The binder covered a broad face of a cyanobacterial dephospho-CoA kinase, the enzyme that completes coenzyme A synthesis. This surface combined hydrophobic patches on several helices with polar loops and scattered charges. All structures and outcomes here came from computational prediction and may not reflect real binding.

Target sequence: MDTKPPRQRLIGLTGGIATGKSTVTDYLQQKYSVPILDADLYARQAVEPGSEILVAIARRYGPEILDQQGQLKRQALGEIVFNNAEEKQWLESQIHPFVGRCFRSALAQLKQEQTVLLSIPLLFEAQLTDWVTEIWVVTCGPQQQVERLIKRNGLTEAEALARITSQMPLAEKVALADVVLDNSGQIADLEPQIIKAWHHR

Starting binder, an 82-residue helical miniprotein: DDDDDDLDSILILLLIFKALFPDGDVSESDLRAVSREYRRKLRRFRRRNPRRFRRYRRMRRFFRNMDDSDFENLLLSYLIDD

The two are predicted to dock like this:
């Protein structure tokens, strides 16, 4: 009879584009001080001034890959790595271990039973659902998604629809979710749902 | 197991993409190149993990119908996703 300690509760928060995932994360941080692990933040940190990876990038491509303030000329590096498989593999080999160490270090500092929220966009589309123990999906109305993208991002209606329909349909995400949070109404309608989901396990 | 290298190469590609194009200004040729690599990594991932990810079989139908433009729009949606 195997007895293992309980794993950390790792919530993968996702949903449709422009459904208001940040409203949920902000509420959880404010009310419960939940630790949020943000993969985009780690990747951004990997190439900021002072990082060992940025030093390695400048060593490989020369100091002209940096601007006068010592920041990475991001678009210039993108043109190199996405058009040369060897260079892409090299950059991946630098960033992959750093991001992995950031995640493992952050998770190791938490109590075994603590809940952690992993902010991973495209959780389903990037095949990352094995990283989490619990999937939360934020929903809203499809016309709300369109309106929010037009207002927030300045897209045309056609562009907004193209972005929405390129992601896995929200109904399919809901079918795979452990928790569904409906953000089609007011914040006061969302908060009881978050509270119920938080205390569910 | 928790001590295995558990980072997915797909995630790293997406993270590099967003780190290099944080303002969303990506050329058509770069977007096409990233899209092709994303498709390649996705096919490899699904081939290598057919049985461990039974819950993910719903996603096979979604990806089966995507064309090149759909993958490019998916990447663009990631750059603006909240």

The binder's first helix lay against target Ala39, Asp40 and the stretch from Leu91 to Val99, and the loop after it met target Phe82. Its fourth helix sat by target Phe124, Glu125 and Met168, while its last helix and acidic tail reached target Ile17, Lys21 and Gln167. Each variant was made from the baseline, the best design up to that point, and compared with it.

## Variant 1

With D6E, L15A and I80A, predicted affinity fell sharply. Binder Leu15 had packed against target Ala39, Asp40, Ala43 and Val99, and binder Ile80 against target Ile17 and Asn153, with a backbone hydrogen bond to Arg152. Neither alanine kept a steady contact, and position 6 had none before or after. Binder Lys18 also lost its salt bridge to target Asp40. The combined losses may explain the fall, but no single swap could be blamed.

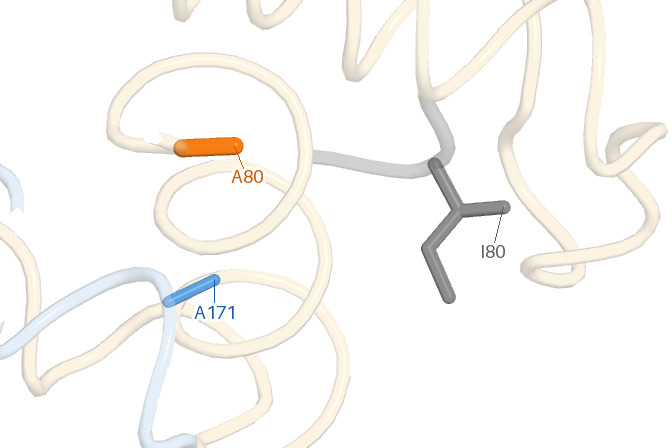
I80A and target Ala171, with the old binder laid onto the new pose (old side chain gray, new orange, target residues blue). Each close-up shows one of several predicted models, with close polar atoms joined by dashes; a bond that most other predictions lack is treated as absent in the text.

## Variant 2

L7Q, L74N and D81I sent computed binding far down, leaving no reliable pose. Binder Leu7 had rested on target His96, Val99 and Trp131, and binder Leu74 on target Glu125, Ser166 and Gln167. Polar amides may have replaced that packing poorly. In the tail, isoleucine could not supply the salt bridge between binder Asp81 and target Lys21.

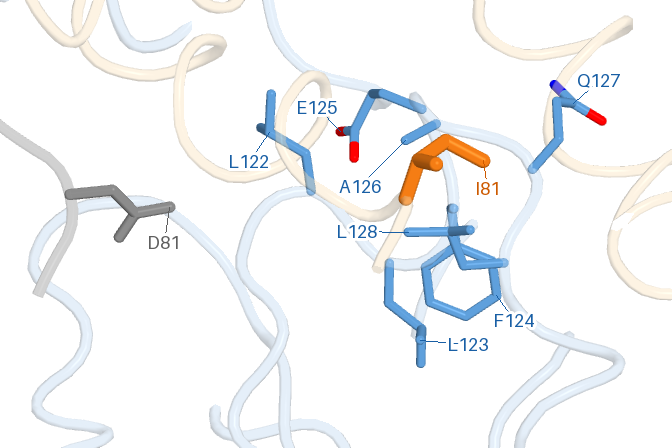
D81I overlaid on the earlier pose, with target Leu122 through Leu128.

## Variant 3

Next came A19N, D70S and L74F, and predicted affinity fell steeply. The model could not place this binder with confidence. Binder Ala19 had made a backbone hydrogen bond to target Arg74, while binder Asp70 only grazed target Ser166. Phenylalanine kept position 74 hydrophobic, but its rigid ring, or the larger residue at 19, may have fitted badly.

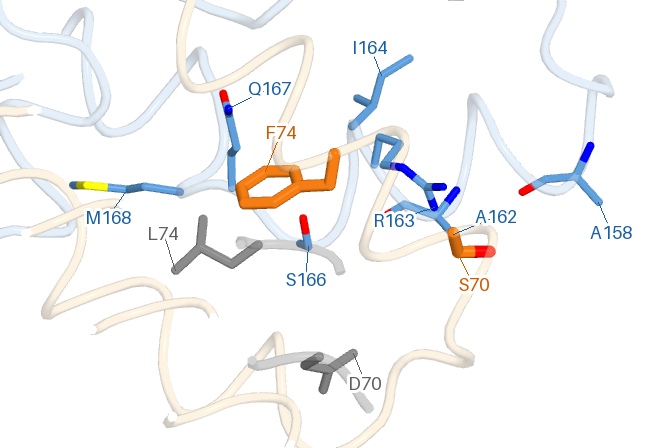
L74F and D70S overlaid on the earlier pose, with target Arg163, Ser166 and Gln167.

## Variant 4

The swaps L7V, P22G and Y56V brought a large fall in predicted affinity, and the binder's placement became uncertain. Valine shortened the side chain facing target Val99 and Trp131, and glycine removed the proline ring that had leaned on target Arg74. Binder Tyr56 had hydrogen-bonded to target Thr129, which a valine side chain cannot do. Any of these could have contributed.

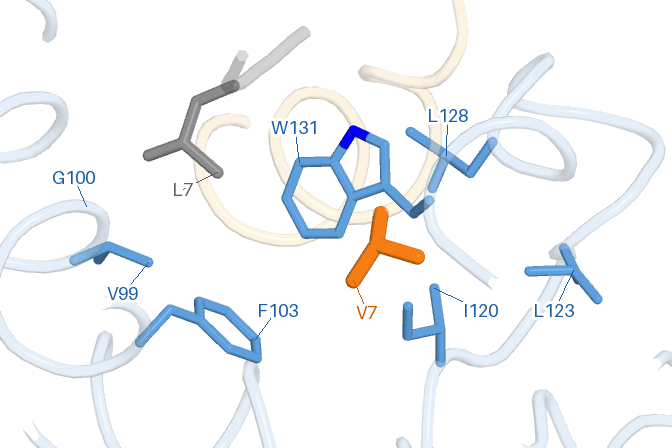
L7V overlaid on the earlier pose, with target Val99, Phe103 and Trp131.

## Variant 5

For I12V, Y56E and N73Y, computed binding went down heavily, with no trustworthy complex to inspect. Binder Ile12 had packed on target Glu92, His96 and Val99, and valine offered less bulk. Glutamate put a negative charge where the binder had met target Thr129, next to Asp130, which may have been unfavorable. Tyrosine replaced the small amide that had hydrogen-bonded to target Arg163.

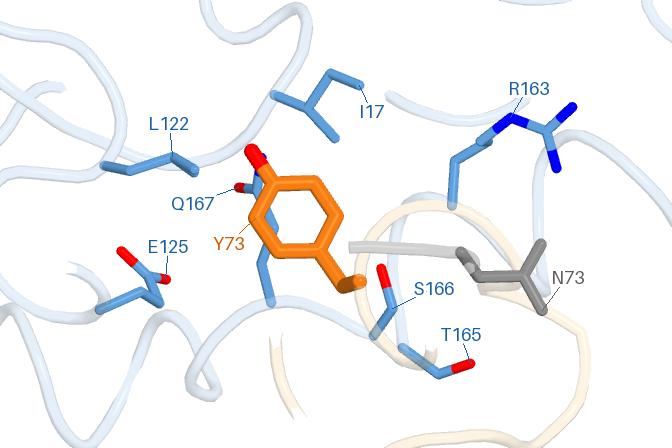
N73Y overlaid on the earlier pose, with target Arg163, Ser166 and Gln167.

## Variant 6

I12R, V34I and L76F were tried together, and predicted affinity fell far below the baseline. No dependable pose emerged. Binder Val34 had touched target Phe82, and binder Leu76 had lain along target Arg163. Both grew while staying hydrophobic. Arginine at 12 brought length and charge toward target His96 and Val99, so a site that preferred isoleucine was one possible explanation.

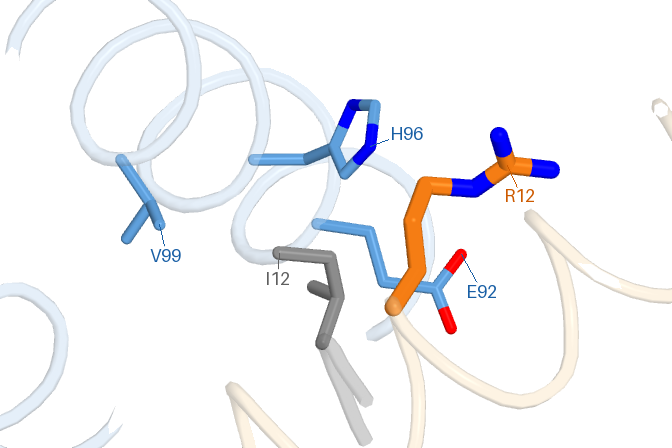
I12R with target Glu92, His96 and Val99.

## Variant 7

With Y56H, R58H and F63Y, predicted affinity rose, and all three swaps were carried forward. Binder Tyr63 kept the old phenylalanine's packing on target Glu125 and added a hydrogen bond to its backbone. Binder His58 gave up arginine's salt bridge to target Glu172, but stayed on Leu176 and gained Met168, a hydrophobic pair that may suit a flat ring. Binder His56 lost the hydrogen bonds to target Thr129 and only brushed that loop. Farther away, binder Leu11 and Leu15 picked up target Pro121. The gain belonged to the set as a whole.

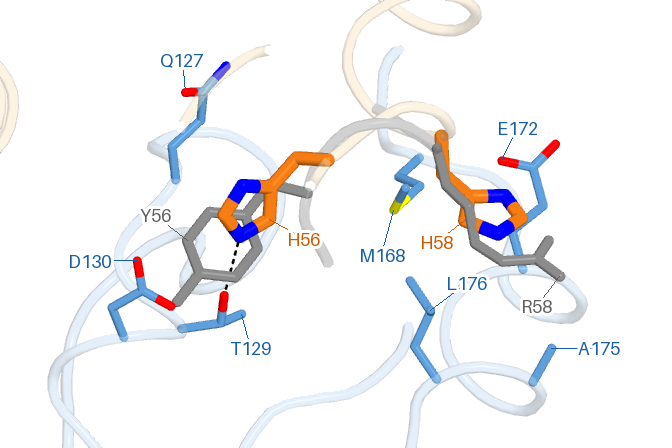
R58H and Y56H with target Thr129, Asp130, Met168, Glu172 and Leu176.

## Variant 8

Computed binding went far down with L15K, F53D and M59K, and the pose was unresolved. Binder Leu15 had sat among target Ala39, Ala43, Val99 and Pro121, and binder Met59 against target Phe124 and Met168. Lysines in these largely nonpolar sites probably carried a cost, since burying a charge strips it of water. Binder Phe53 had made only slight contact with target Gln127.

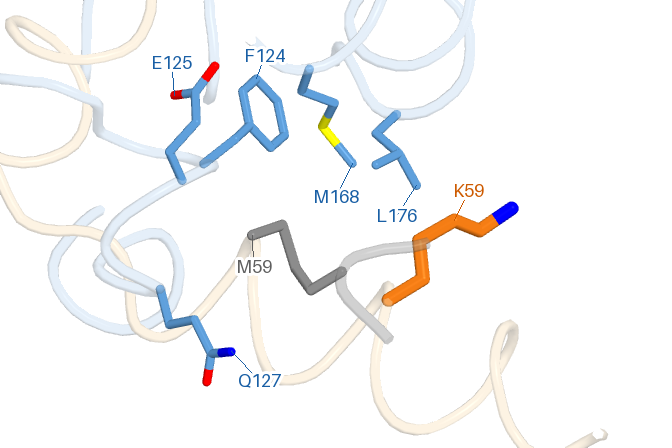
M59K overlaid on the earlier pose, with target Phe124, Glu125 and Met168.

## Variant 9

F21H, M66L and D81E left predicted affinity about level, so the baseline stayed. Binder Glu81 preserved the salt bridge to target Lys21 and the hydrogen bond to Gln167, suggesting that either acid could serve. Binder His21 held on to target Phe82 but lost Gln75 and Gly78. Position 66 went from a marginal touch on target Ser166 to no steady contact.

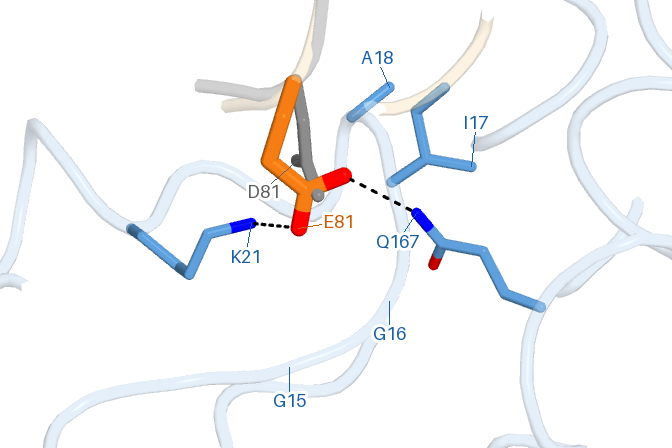
D81E with target Ile17, Lys21 and Gln167.

## Variant 10

After F21Y, Y78A and I80R, computed binding was essentially unchanged, and the swaps were set aside. Binder Tyr21 still packed on target Gln75 and Phe82. Binder Ala78 kept target Leu122 but lost Pro121 and the hydrogen bond to Asp40. Binder Arg80 lost the packing on target Ile17 and hardly reached Asn153. New hydrogen bonds from binder Asp82 to target Gly20 and Ser22 may have compensated.

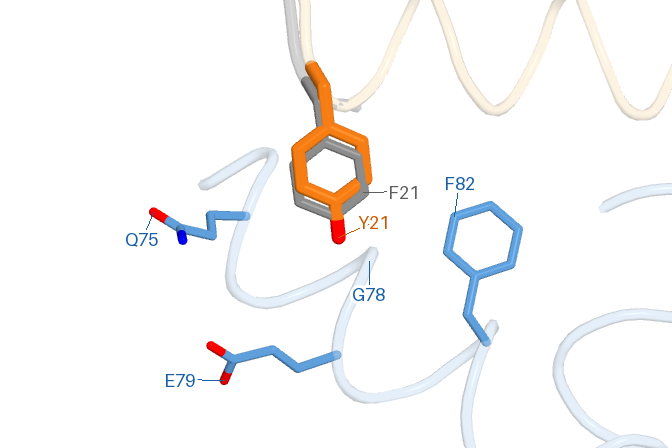
F21Y with target Gln75, Gly78, Glu79 and Phe82.

## Variant 11

Predicted affinity held steady with S29D, Y63F and D82N, and none was kept. Restoring binder Phe63 removed the hydrogen bond to target Glu125 but preserved the packing, so the hydroxyl alone seemed unlikely to explain the earlier gain. Binder Asn82 lost the salt bridge to target Arg152 with no evident net cost. Position 29 lost only a faint contact with target Asn83.

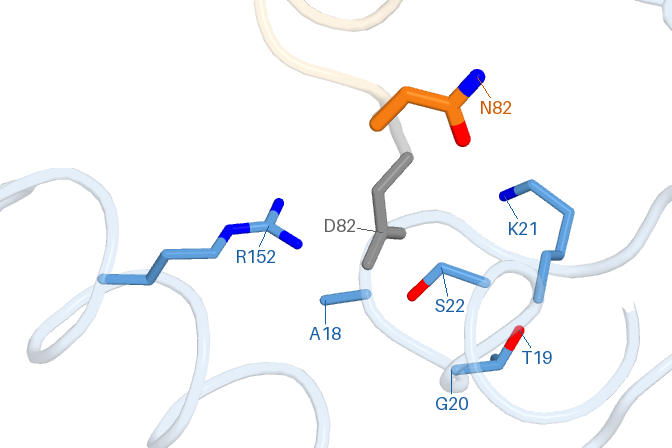
D82N with target Gly20, Lys21, Ser22 and Arg152.

## Variant 12

F62I, Y63H and D70P made computed binding go down. Binder Phe62 had spread across target Glu125, Ser166, Gln167 and Met168, whereas isoleucine scarcely reached Ser166. Binder His63 lost hold of target Glu125, and position 70 remained peripheral. Binder Met59 also left target Phe124 and Met168. Without its two large aromatic rings, the fourth helix apparently seated less well.

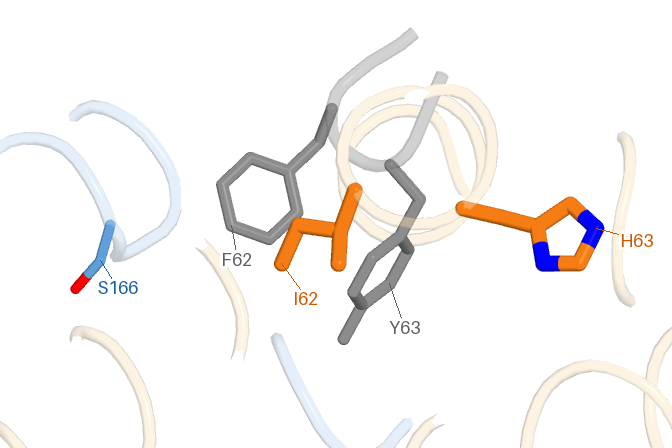
F62I and Y63H with target Ser166, the old binder laid onto the new pose.

## Variant 13

The combination I16N, V34L and I80S produced a steep fall in predicted affinity and no convincing pose. Binder Ile16 had packed among target Phe82, Leu91, Glu92 and Ile95, a mostly hydrophobic patch probably ill-suited to asparagine. Leucine enlarged the neighboring contact between binder position 34 and target Phe82. Serine removed the packing on target Ile17, although the arginine variant had lost that contact without a net penalty.

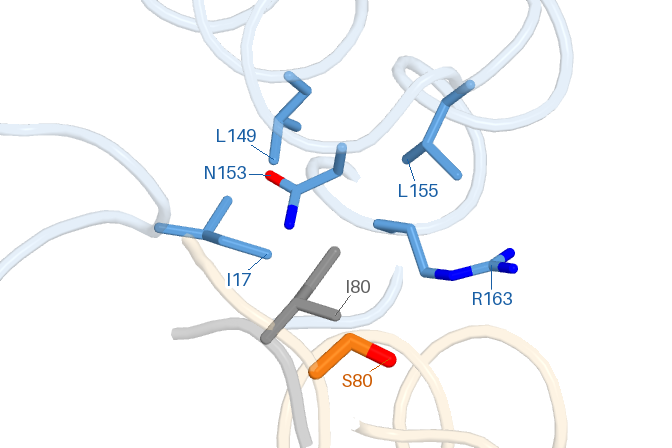
I80S overlaid on the earlier pose, with target Ile17, Asn153 and Arg163.

## Variant 14

With I10L, K18H and F62E, predicted affinity fell. Binder Leu10 touched target Ala126 just as isoleucine had. Binder His18 stayed against target Asp40 but lost the salt bridge. Binder Glu62 gave up the ring's broad packing and sat near the like charge of target Glu172. Both replacements of Phe62 had now accompanied a fall, which suggested that its ring mattered.

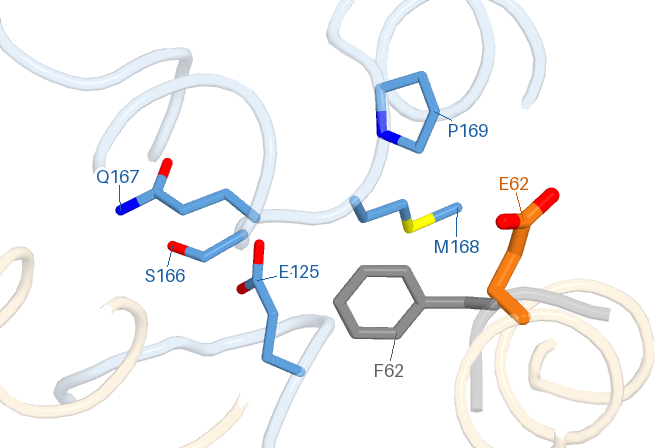
F62E with target Glu125, Ser166, Gln167 and Met168.

## Variant 15

Computed binding went up with D8F, L15A and D30A, which became the new baseline. Binder Asp8 had touched target His96 and Trp131, whereas Phe8 packed on Val99, Gly100, Phe103 and Trp131. Replacing an acid with a ring on this hydrophobic patch was a plausible source of the gain. Binder Ala15 kept only target Ala39, and binder Ala30 lost the hydrogen bond to target Asn83. Nearby, binder Asp4 gained a hydrogen bond to target Trp131.

L15A had also been part of the first variant, so its effect evidently depended on its companions or was outweighed by them. Phe8 may have taken over the packing on target Val99.

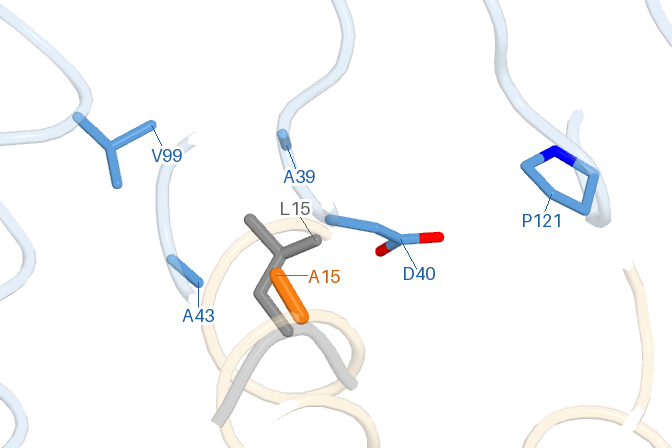
L15A with target Ala39, Asp40, Ala43, Val99 and Pro121.

## Variant 16

D4T, F53L and M59V made little difference to predicted affinity and were not retained. Binder Thr4 lost the hydrogen bond to target Trp131, and binder Leu53 lost contact with target Gln127. Binder Val59 packed on Gln127 in place of target Phe124 and Met168. The contacts did not explain why these losses were tolerated.

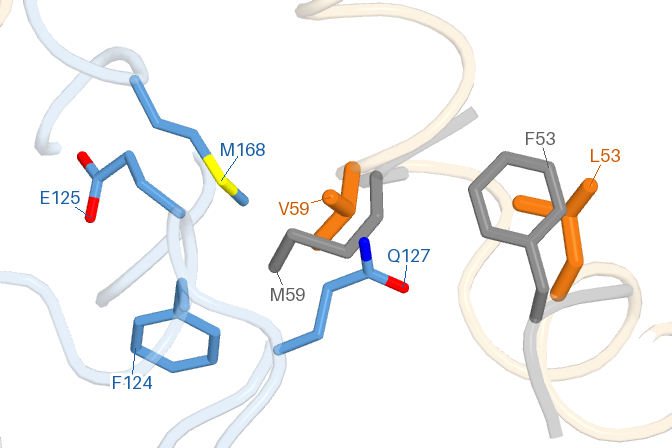
M59V and F53L with target Phe124, Gln127 and Met168.

## The best design

Variant 15 was the best overall, carrying D8F, L15A, D30A, Y56H, R58H and F63Y. Its predicted affinity was far above that of the start, and its interface was modelled with confidence.

Final binder: DDDDDDLFSILILLAIFKALFPDGDVSESALRAVSREYRRKLRRFRRRNPRRFRRHRHMRRFYRNMDDSDFENLLLSYLIDD

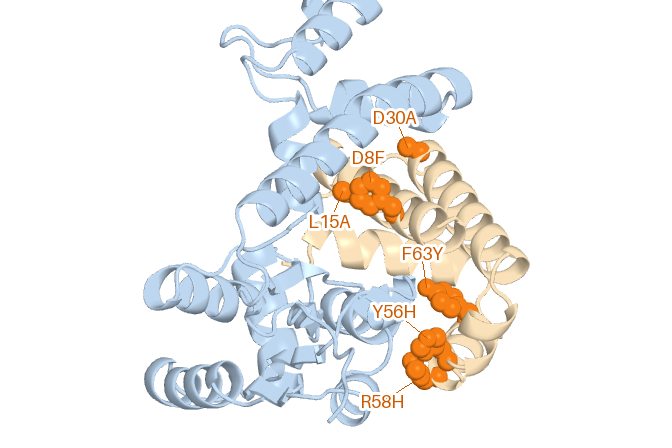
The final complex, with the target pale blue, the binder pale orange and side chains that differ from the start as orange spheres.

## What the target wanted

Because swaps came in groups, preferences at single positions remained inferences. The predictions favored a hydrophobic face on the binder's first helix: Leu7, Phe8 and Leu11 around target Trp131, Ile12 on target Val99, and Ile16 on target Phe82 and Ile95. Alongside Phe8, alanine sufficed at position 15. On the fourth helix, they favored Phe62 against target Met168 and phenylalanine or tyrosine at 63 against target Glu125, with histidines at 56 and 58 in the best design.

They also favored keeping Leu74 by target Gln167, Lys18 opposite target Asp40 and an acid at 81 opposite target Lys21. Position 21 accepted several aromatic rings, and polar contacts from binder positions 4, 30 and 82 appeared dispensable. The changes to avoid, on these predictions, were polar or charged side chains at binder positions 7, 12, 15 and 16, lysine at 59, and loss of the ring at 62.